Q: What surface of the target does this binder cover?

A: The target is dihydroneopterin aldolase from Tepidiphilus. The binder, a nanobody, covers a helical surface and a neighbouring strand and loops, where charged side chains surround a small nonpolar patch. Every structure and binding effect here is computed rather than measured.

Q: The target sequence is: MDSIFIEGLRVEARVGVYAREQVAPQSLTIDLSLGIPPEAGRGDELATTIDYARVIDRVKEELAGRHFRLLERLGEHLVGMLFAEFDASWVRVKIAKIGVRPEVKNVGILLERRRDVG

The starting nanobody is: QVQLQESGGGLVQPGGSLRLSCAASGFIFYDNDMYWVRQAPEKGLEWVSTIGGGRDNTYYKDSVKGRFTVSRDNAKNTLYLQMNSLKPEDAAQYYCARYEVIRYRGTAKEYRGQGTQVTVSS

Backbone model:
Amino acid sequence: MDSIFIEGLRVEARVGVYAREQVAPQSLTIDLSLGIPPEAGRGDELATTIDYARVIDRVKEELAGRHFRLLERLGEHLVGMLFAEFDASWVRVKIAKIGVRPEVKNVGILLERRRDVG
Amino acid sequence: QVQLQESGGGLVQPGGSLRLSCAASGFIFYDNDMYWVRQAPEKGLEWVSTIGGGRDNTYYKDSVKGRFTVSRDNAKNTLYLQMNSLKPEDAAQYYCARYEVIRYRGTAKEYRGQGTQVTVSS
């Protein structure tokens, strides 16, 4: 099962419910995996693969100017966009905050979803 | 229940224009990102355009950028796609779509309508 992956994408995003979190963006790290459909790997053409550069750009654009109360909602938003705009059979998104508490290195969420047409 | 219904398709000559509409109900339209996708015969679904909820920011597949314009009327719960300078490769069944990520099911659910056919021929 082949996938395109992006690890360690650093972004600034407004996440949280507290007032200080609403006025100052936080540094997040995002890991993404997008499943390549079986038929996509049959040729050596751009149309047969997922453009990871466009994935990176679209993730950054979607997080710009948006505020999410929960990391879970941010992750769900990204998963929806990825399925809508890229030909992926499944998506895995991991989003982490660093330095939330002194006893925790980082904290975050992991979402895994398969495409469902209804 | 979520309902999406596309209209405005038809037969047009190369270089012509069409305006597609999508009537939406069963969800809060204003807050939801909406998508146009298309499917040509024997092809998979292809993303065409996105319009964001709340901010109406727009994004386009490279091959349609500059020719297609997505817009929405939140008072009428209606999504639009203005298609100019149509080419034979634009011929397809066009659908408006909404994606919902279902937290505990391991899937993302796609909602789309029946579609509207766009045919481009000389």
């Amino acid at each position: 099962m082949d996938s395109i992956f992006i690890e360690g994408l650093r972004v600034e995003a407004r996440v949280g419910v507290y007032a200080r979190e609403q006025v100052a963006p936080q540094s997040l790290t995002i890991d993404l995996s997008l499943g390549i459909p079986p038929e996509a790997g049959r040729g050596d053409e751009l149309a047969t693969t997922i453009d990871y550069a466009r994935v990176i750009d679209r993730v950054k654009e979607e997080l710009a100017g948006r505020h999410f109360r929960l990391l879970e909602r941010l992750g769900e938003h990204l998963v929806g966009m990825l399925f809508a705009e890229f030909d992926a059979s499944w998506v895995r998104v991991k989003i982490a905050k660093i330095g939330v508490r002194p006893e925790v290195k980082n904290v975050g969420i992991l979402l895994e979803r398969r495409r469902d047409v209804g | 229940q979520v309902q999406l219904q596309e209209s405005g398709g038809g037969l047009v000559q190369p270089g012509g224009s069409l305006r597609l509409s999508c009537a939406a109900s069963g969800f809060i339209f204003y807050d939801n990102d909406m998508y146009w996708v298309r499917q040509a015969p024997e092809k998979g679904l292809e993303w065409v355009s996105t319009i964001g909820g709340g901010r109406d920011n727009t994004y386009y597949k490279d091959s349609v950028k500059g020719r297609f314009t997505v817009s929405r009327d939140n008072a009428k719960n209606t999504l639009y796609l203005q298609m100019n300078s149509l080419k034979p490769e634009d011929a397809a069944q066009y659908y408006c779509a909404r994606y919902e990520v279902i937290r505990y099911r391991g899937t993302a659910k796609e909602y789309r309508g029946q579609g509207t056919q766009v045919t481009v021929s000389s």

How are the candidates compared?

A: Each is made from the best design so far, called the reference, and judged against it. Numbering runs sequentially along each chain, without an antibody scheme.

Q: Does the nanobody bind the target better with Y99R and V101K?

A: No, it is predicted to bind worse. In the binder's CDR3, Tyr99 rests on target Phe83 and Ala84, and Val101 lies against target Glu76, Val79 and Arg113. The candidate has no reliable pose, so its contacts are unknown. Positive charges probably suit this largely nonpolar patch poorly, though neither replacement can be blamed alone.

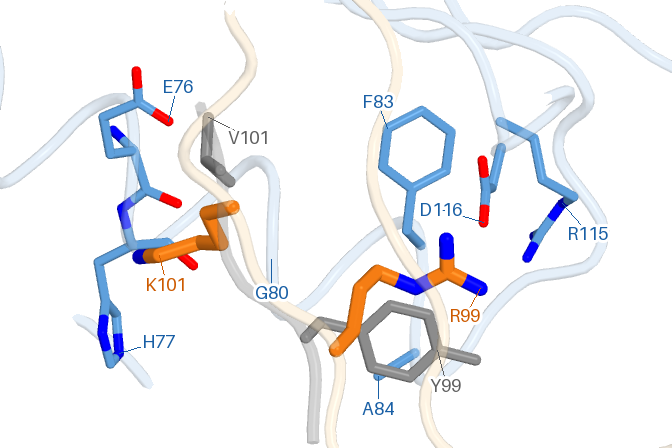
Y99R and V101K near target Glu76, Phe83 and Ala84, with old side chains gray, new ones orange and target residues blue. These views use one predicted model apiece and draw its polar contacts as dashes; the description keeps to bonds found in a majority of the models.

Q: Assume D33S and T50V are introduced. Is binding predicted to drop?

A: Yes, it is predicted to drop. The binder's Asp33, in CDR1, forms a salt bridge with target Arg66 while sitting near the like-charged Glu62. Its Thr50, in CDR2, hydrogen-bonds to target Glu85. The new arrangement is uncertain, but serine lacks the charge and valine the hydroxyl, and either loss could matter.

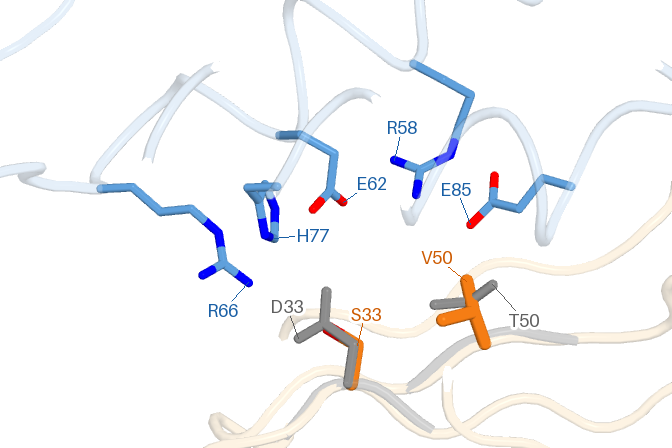
D33S and T50V laid onto the reference's pose, with target Glu62, Arg66 and Glu85.

Q: Tighter or looser binding after V101Y?

A: Looser, by prediction. The binder's compact valine fits against target Glu76, Val79 and Arg113, where a helix meets the strand. With tyrosine, no dependable pose emerges. Its large ring may need more room than the site offers.

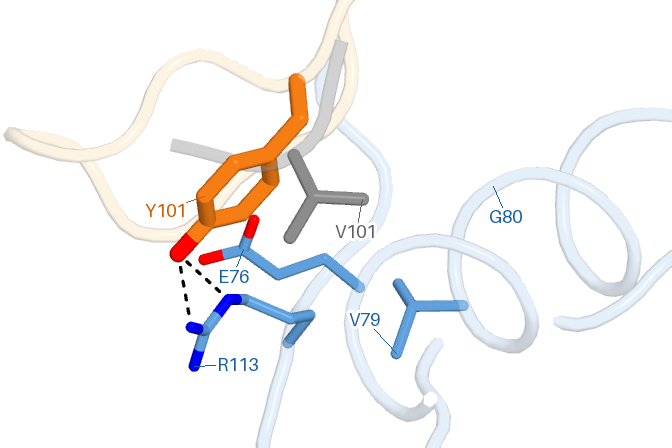
V101Y beside target Glu76, Val79, Gly80 and Arg113.

Q: Does K109G retain, exceed or fall short of the reference's binding?

A: It is predicted to fall short. Lys109, in the binder's CDR3, only grazes target Asp116, and the candidate's placement is unresolved, so the contacts explain little. Glycine might loosen the loop or give up a weak attraction between opposite charges.

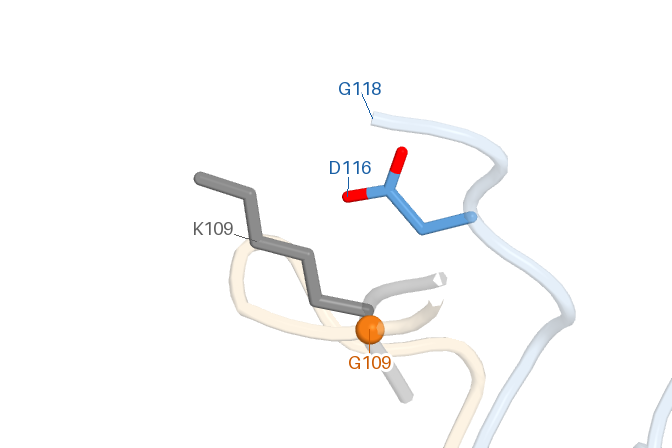
K109G overlaid on the reference's pose, with target Asp116 and Gly118.

Q: Should R103Y be considered a gain-of-binding candidate?

A: No, it is expected to lose binding. The binder's Arg103, also in CDR3, lies against target Glu72 and forms a salt bridge with it. Tyrosine's contacts cannot be established, but a neutral ring cannot keep that charge pairing, which may account for the loss.

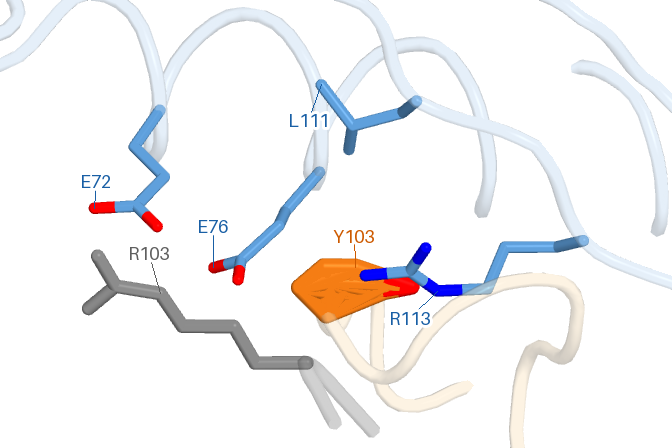
R103Y laid onto the reference's pose, near target Glu72, Glu76 and Arg113.

Q: Is R55Y with Y59W an upgrade over the reference?

A: No, it is a predicted downgrade. In the binder's CDR2, Arg55 hydrogen-bonds to the backbone of target Ala64 and sits near the like-charged Arg66, while Tyr59 leans on target Arg58 and Glu61. The candidate cannot be placed with confidence. Either new ring may fit badly, and their effects cannot be separated.

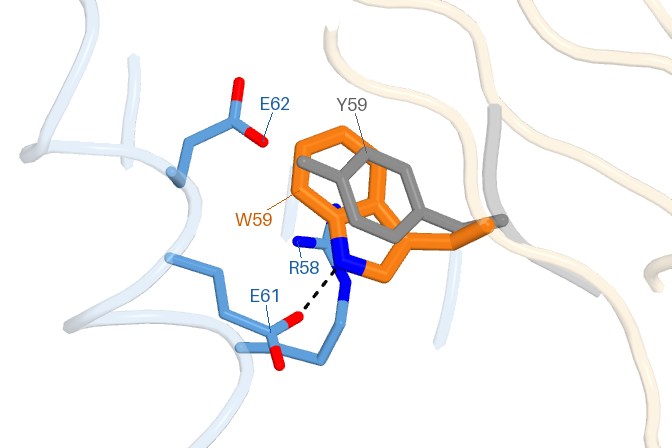
Y59W beside target Arg58, Glu61 and Glu62.

Q: Does the nanobody bind better with Y59K and V101A?

A: No, the computed binding is worse. Lysine replaces the binder ring lying on target Arg58 and Glu61, and alanine trims the side chain touching target Glu76, Val79 and Arg113. Lost packing at either site is plausible, but there is no trustworthy pose to confirm it.

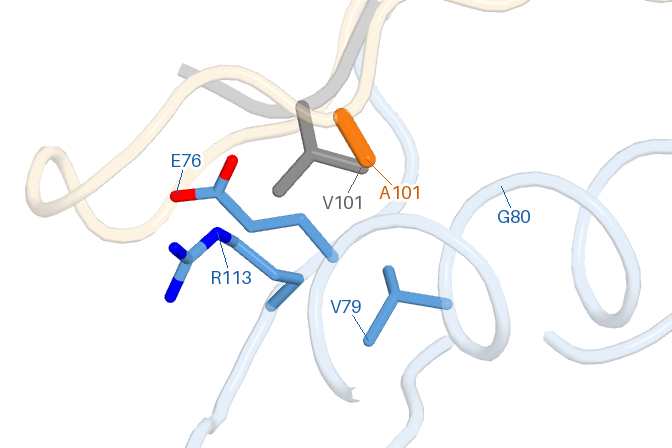
V101A beside target Glu76, Val79, Gly80 and Arg113.

Q: Suppose T50I is introduced. Is binding predicted to drop?

A: Yes, a drop is predicted. Isoleucine is branched like the binder's Thr50, but it is larger and cannot make the hydrogen bond to target Glu85. Its own contacts are uncertain. The result suggests that a small polar partner suits this carboxylate better than a hydrocarbon does.

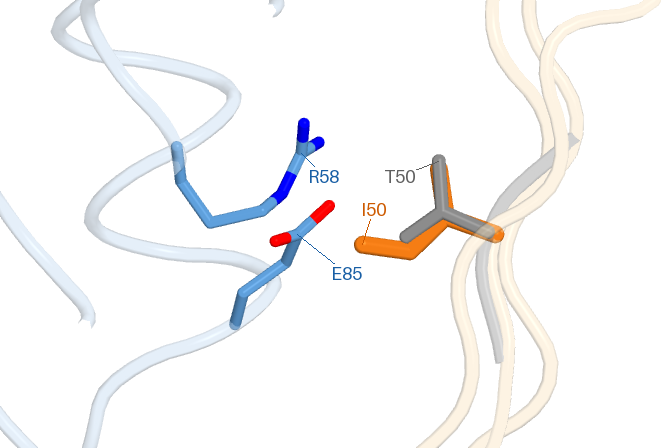
T50I overlaid on the reference's pose, with target Arg58 and Glu85.

Q: Tighter or looser after T107D?

A: Looser, in the prediction. Thr107, in the binder's CDR3, rests against target Asp116. Aspartate would put one negative charge beside another, so repulsion is a reasonable inference, although the candidate's pose is unsettled. The starting design is still the reference.

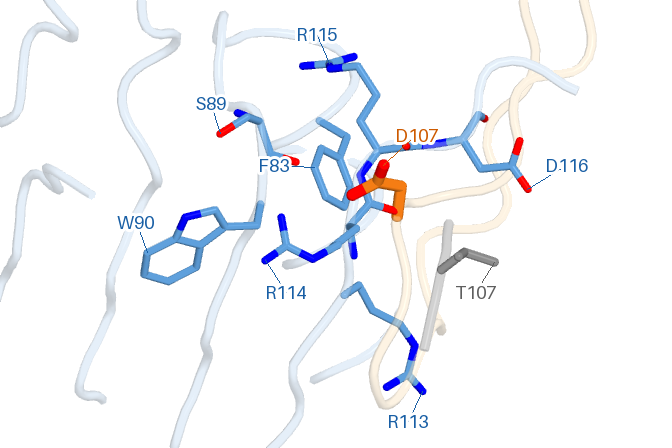
T107D laid onto the reference's pose, near target Arg114, Arg115 and Asp116.

Q: Does I102S retain, exceed or fall short of the reference's binding?

A: It is predicted to exceed it, and becomes the reference. This CDR3 position hydrogen-bonds to target Arg113 through its backbone, both before and after. Serine may be more comfortable than a greasy isoleucine that has no target surface to cover. Elsewhere, binder Arg55 is no longer close to target Arg66, but the local contacts do not explain the gain.

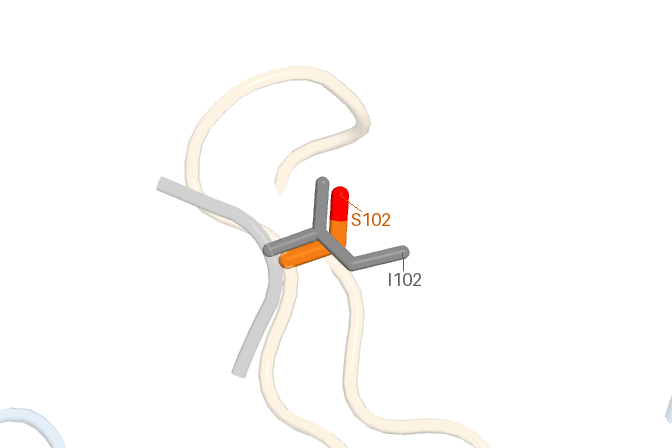
I102S, with no target residue close enough to be drawn.

Q: Should Y35L count as a gain of binding?

A: No, it loses a great deal of predicted binding. The binder's Tyr35, in CDR1, lies across target Ala84 and Glu85, and the leucine candidate finds no convincing pose. A shorter, branched side chain may be unable to cover that stretch of helix as the flat ring does.

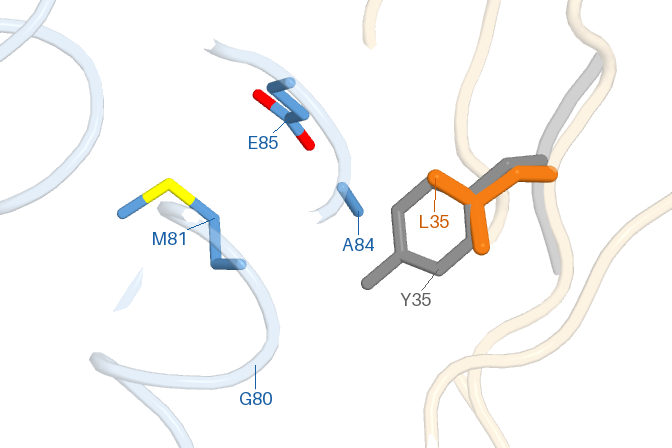
Y35L beside target Gly80, Met81, Ala84 and Glu85.

Q: With Ser102 in the binder, is V101Y an upgrade?

A: No, it is a steep predicted downgrade. Tyrosine again replaces the valine facing target Val79 and Arg113, and again the complex is poorly defined. A loss in both backgrounds strengthens the inference that the ring is too bulky here.

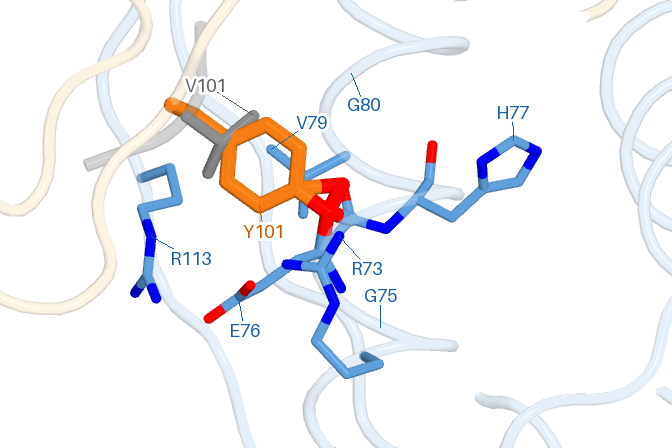
V101Y among target Glu76, His77, Val79, Gly80 and Arg113.

Q: Does the nanobody bind better with D33W and R55Y?

A: No, it is modelled as far worse. In this reference, binder Asp33 sits near the like-charged target Glu62, and binder Arg55 hydrogen-bonds to the backbone of target Gly65. Neither new ring can be located reliably. Their bulk may outweigh any relief from repulsion, but the pair does not reveal which is responsible.

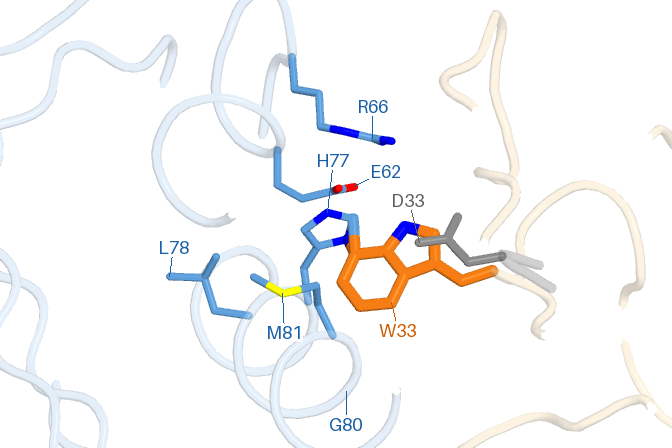
D33W near target Glu62, Arg66, His77 and Met81.

Q: Assume Y99M is introduced. Is binding predicted to drop?

A: No, it is predicted to rise, and Y99M joins I102S in the reference. The binder's tyrosine touches target Phe83 and Ala84. Methionine keeps those contacts and also reaches target Gly80. Glycine leaves a shallow hollow on a helix, and a flexible nonpolar chain can probably settle into it better than a rigid ring.

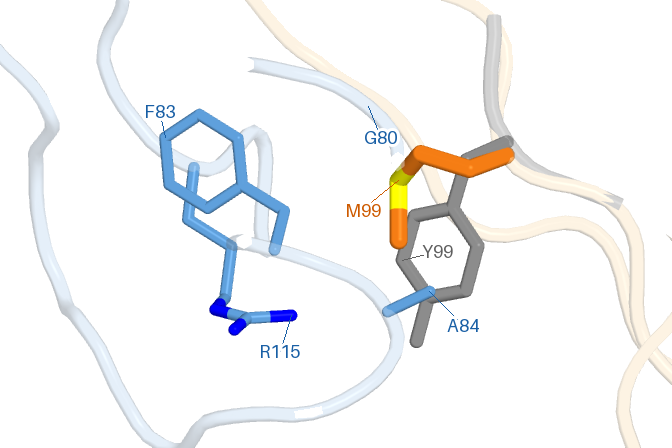
Y99M beside target Gly80, Phe83 and Ala84.

Q: Tighter or looser binding after R105G?

A: Much looser, as computed. Arg105, in the binder's CDR3, only brushes target Asp116, and the candidate has no clear placement, so the contacts do not account for so large a loss. Glycine may make the loop too flexible, or the arginine's charge may help at a distance.

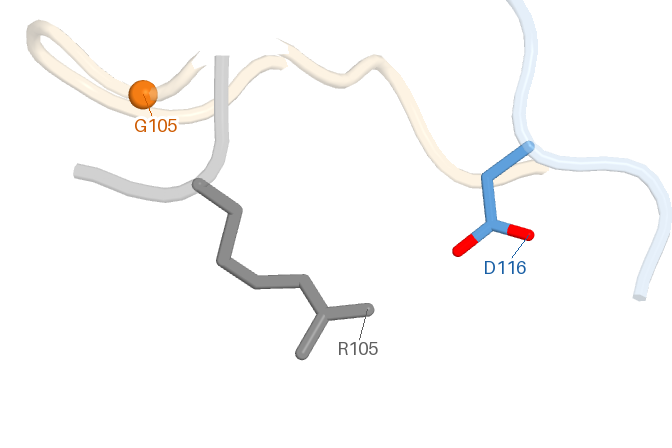
R105G near target Asp116.

Q: Does R103H with T107S retain, exceed or fall short of the reference's binding?

A: It is predicted to fall far short. Binder Arg103 now forms a salt bridge with target Glu76, near the like-charged Arg113, and binder Thr107 touches target Asp116. Histidine is shorter and mostly neutral, and serine lacks threonine's methyl group. Either could cost contact, but the new geometry is too uncertain to tell.

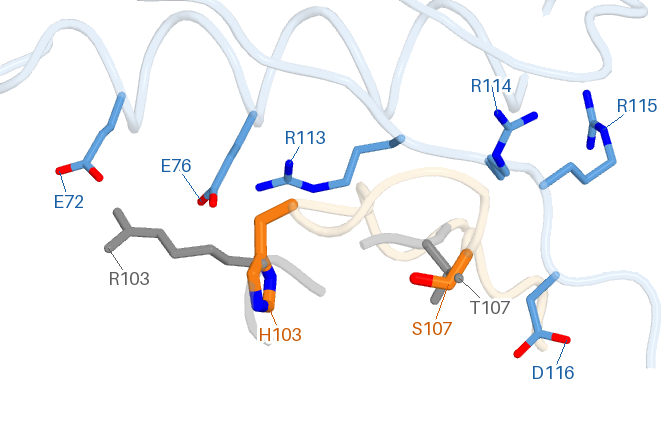
R103H and T107S overlaid on the reference's pose, with target Glu72, Glu76, Arg113 and Asp116.

Q: Should V101I be considered a gain-of-binding candidate?

A: No, predicted binding is about level, and the reference keeps valine. Isoleucine preserves the packing against target Val79 and Arg113 and also touches Gly80. The site seems to accept a slightly larger branched side chain without rewarding it.

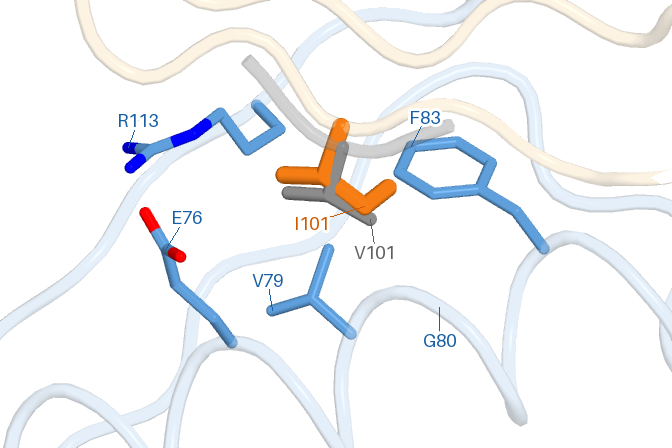
V101I beside target Val79, Gly80 and Arg113.

Q: Is Y59K with G106A an upgrade over the reference?

A: No, it is a computed downgrade. Binder Tyr59 lies on target Arg58 and Glu61. Lysine gains a salt bridge with Glu61 and still touches Arg58, but brings a positive charge close to that arginine. In CDR3, Ala106 keeps glycine's backbone hydrogen bond with target Arg114. Repulsion and loss of the ring may outweigh the new bridge, though alanine could also strain the loop.

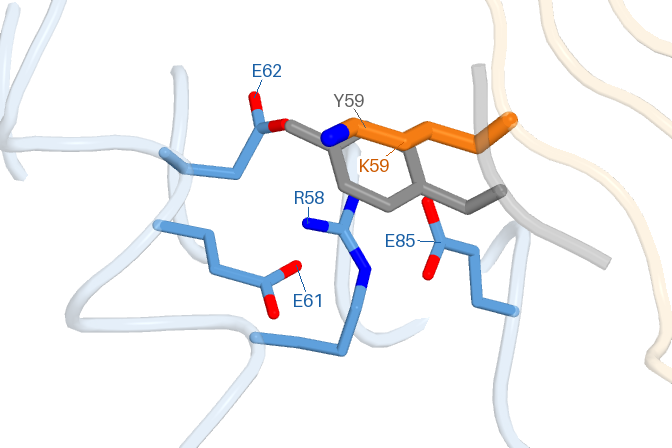
Y59K beside target Arg58, Glu61, Glu62 and Glu85.

Q: Does the nanobody bind better with G52N and R55L?

A: Yes, it is predicted to bind better, and both CDR2 replacements enter the reference. Binder Gly52 hardly reaches target Arg66, whereas Asn52 hydrogen-bonds to target Glu62. Binder Leu55 gives up arginine's hydrogen bond to the backbone of target Gly65 and lies against Arg66, which loses its salt bridge with binder Asp33. The new hydrogen bond and an uncharged partner for the target's arginine plausibly outweigh those losses, but neither replacement can take the credit alone.

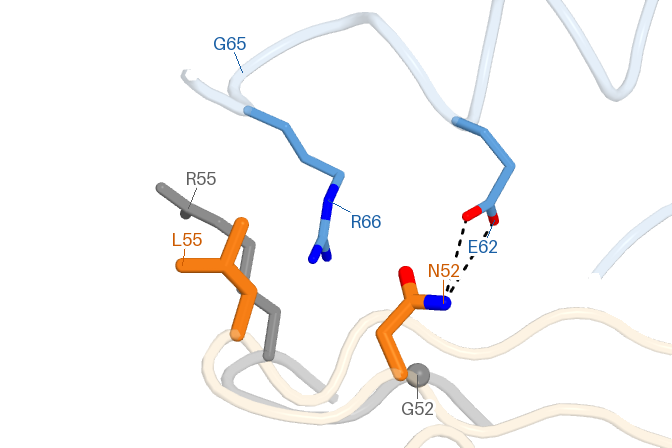
G52N and R55L beside target Glu62, Gly65 and Arg66.

Q: Which design is best overall?

A: The one carrying G52N, R55L, Y99M and I102S. Its predicted binding is far better than the starting design's, and its interface is modelled with confidence.

Its sequence is: QVQLQESGGGLVQPGGSLRLSCAASGFIFYDNDMYWVRQAPEKGLEWVSTINGGLDNTYYKDSVKGRFTVSRDNAKNTLYLQMNSLKPEDAAQYYCARMEVSRYRGTAKEYRGQGTQVTVSS

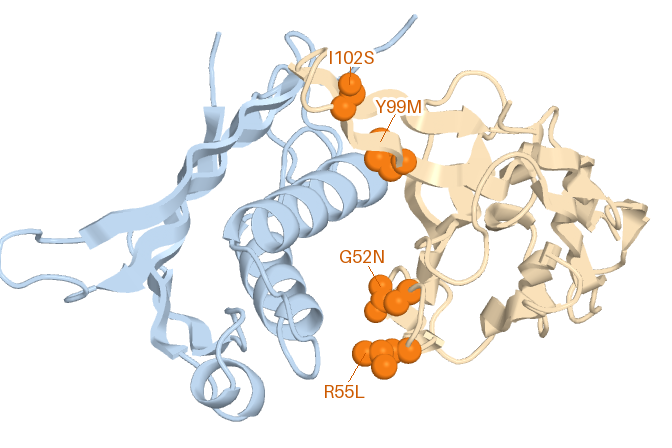
The whole final complex, with the target pale blue, the binder pale orange and the side chains that differ from the start as orange spheres.

Q: What does this target want from a binder?

A: The predictions favor nonpolar side chains of moderate size over target Val79, Gly80, Phe83 and Ala84: methionine at binder position 99, and valine or isoleucine at 101. They also favor keeping binder Tyr35 against target Ala84 and, less certainly, Tyr59 against target Arg58 and Glu61.

Around that patch, they favor neutral hydrogen-bonding partners for the target's Glu85 and Glu62, supplied by binder Thr50 and Asn52. The support for Asn52 comes only together with Leu55, which covers target Arg66. Along the target's strand and the loop after it, binder positions 102, 106 and 108 make backbone hydrogen bonds to Arg113, Arg114 and Asp116, with serine preferred to isoleucine at 102.

In the binder, the predictions argue against tyrosine at 101, aspartate at 107, isoleucine at 50, and positive charges at 99 and 101 together. They also favor keeping Arg103, although it has no clear contact in the final model, and avoiding glycine at 105 and 109. A residue that scarcely touches the target can still matter to predicted binding.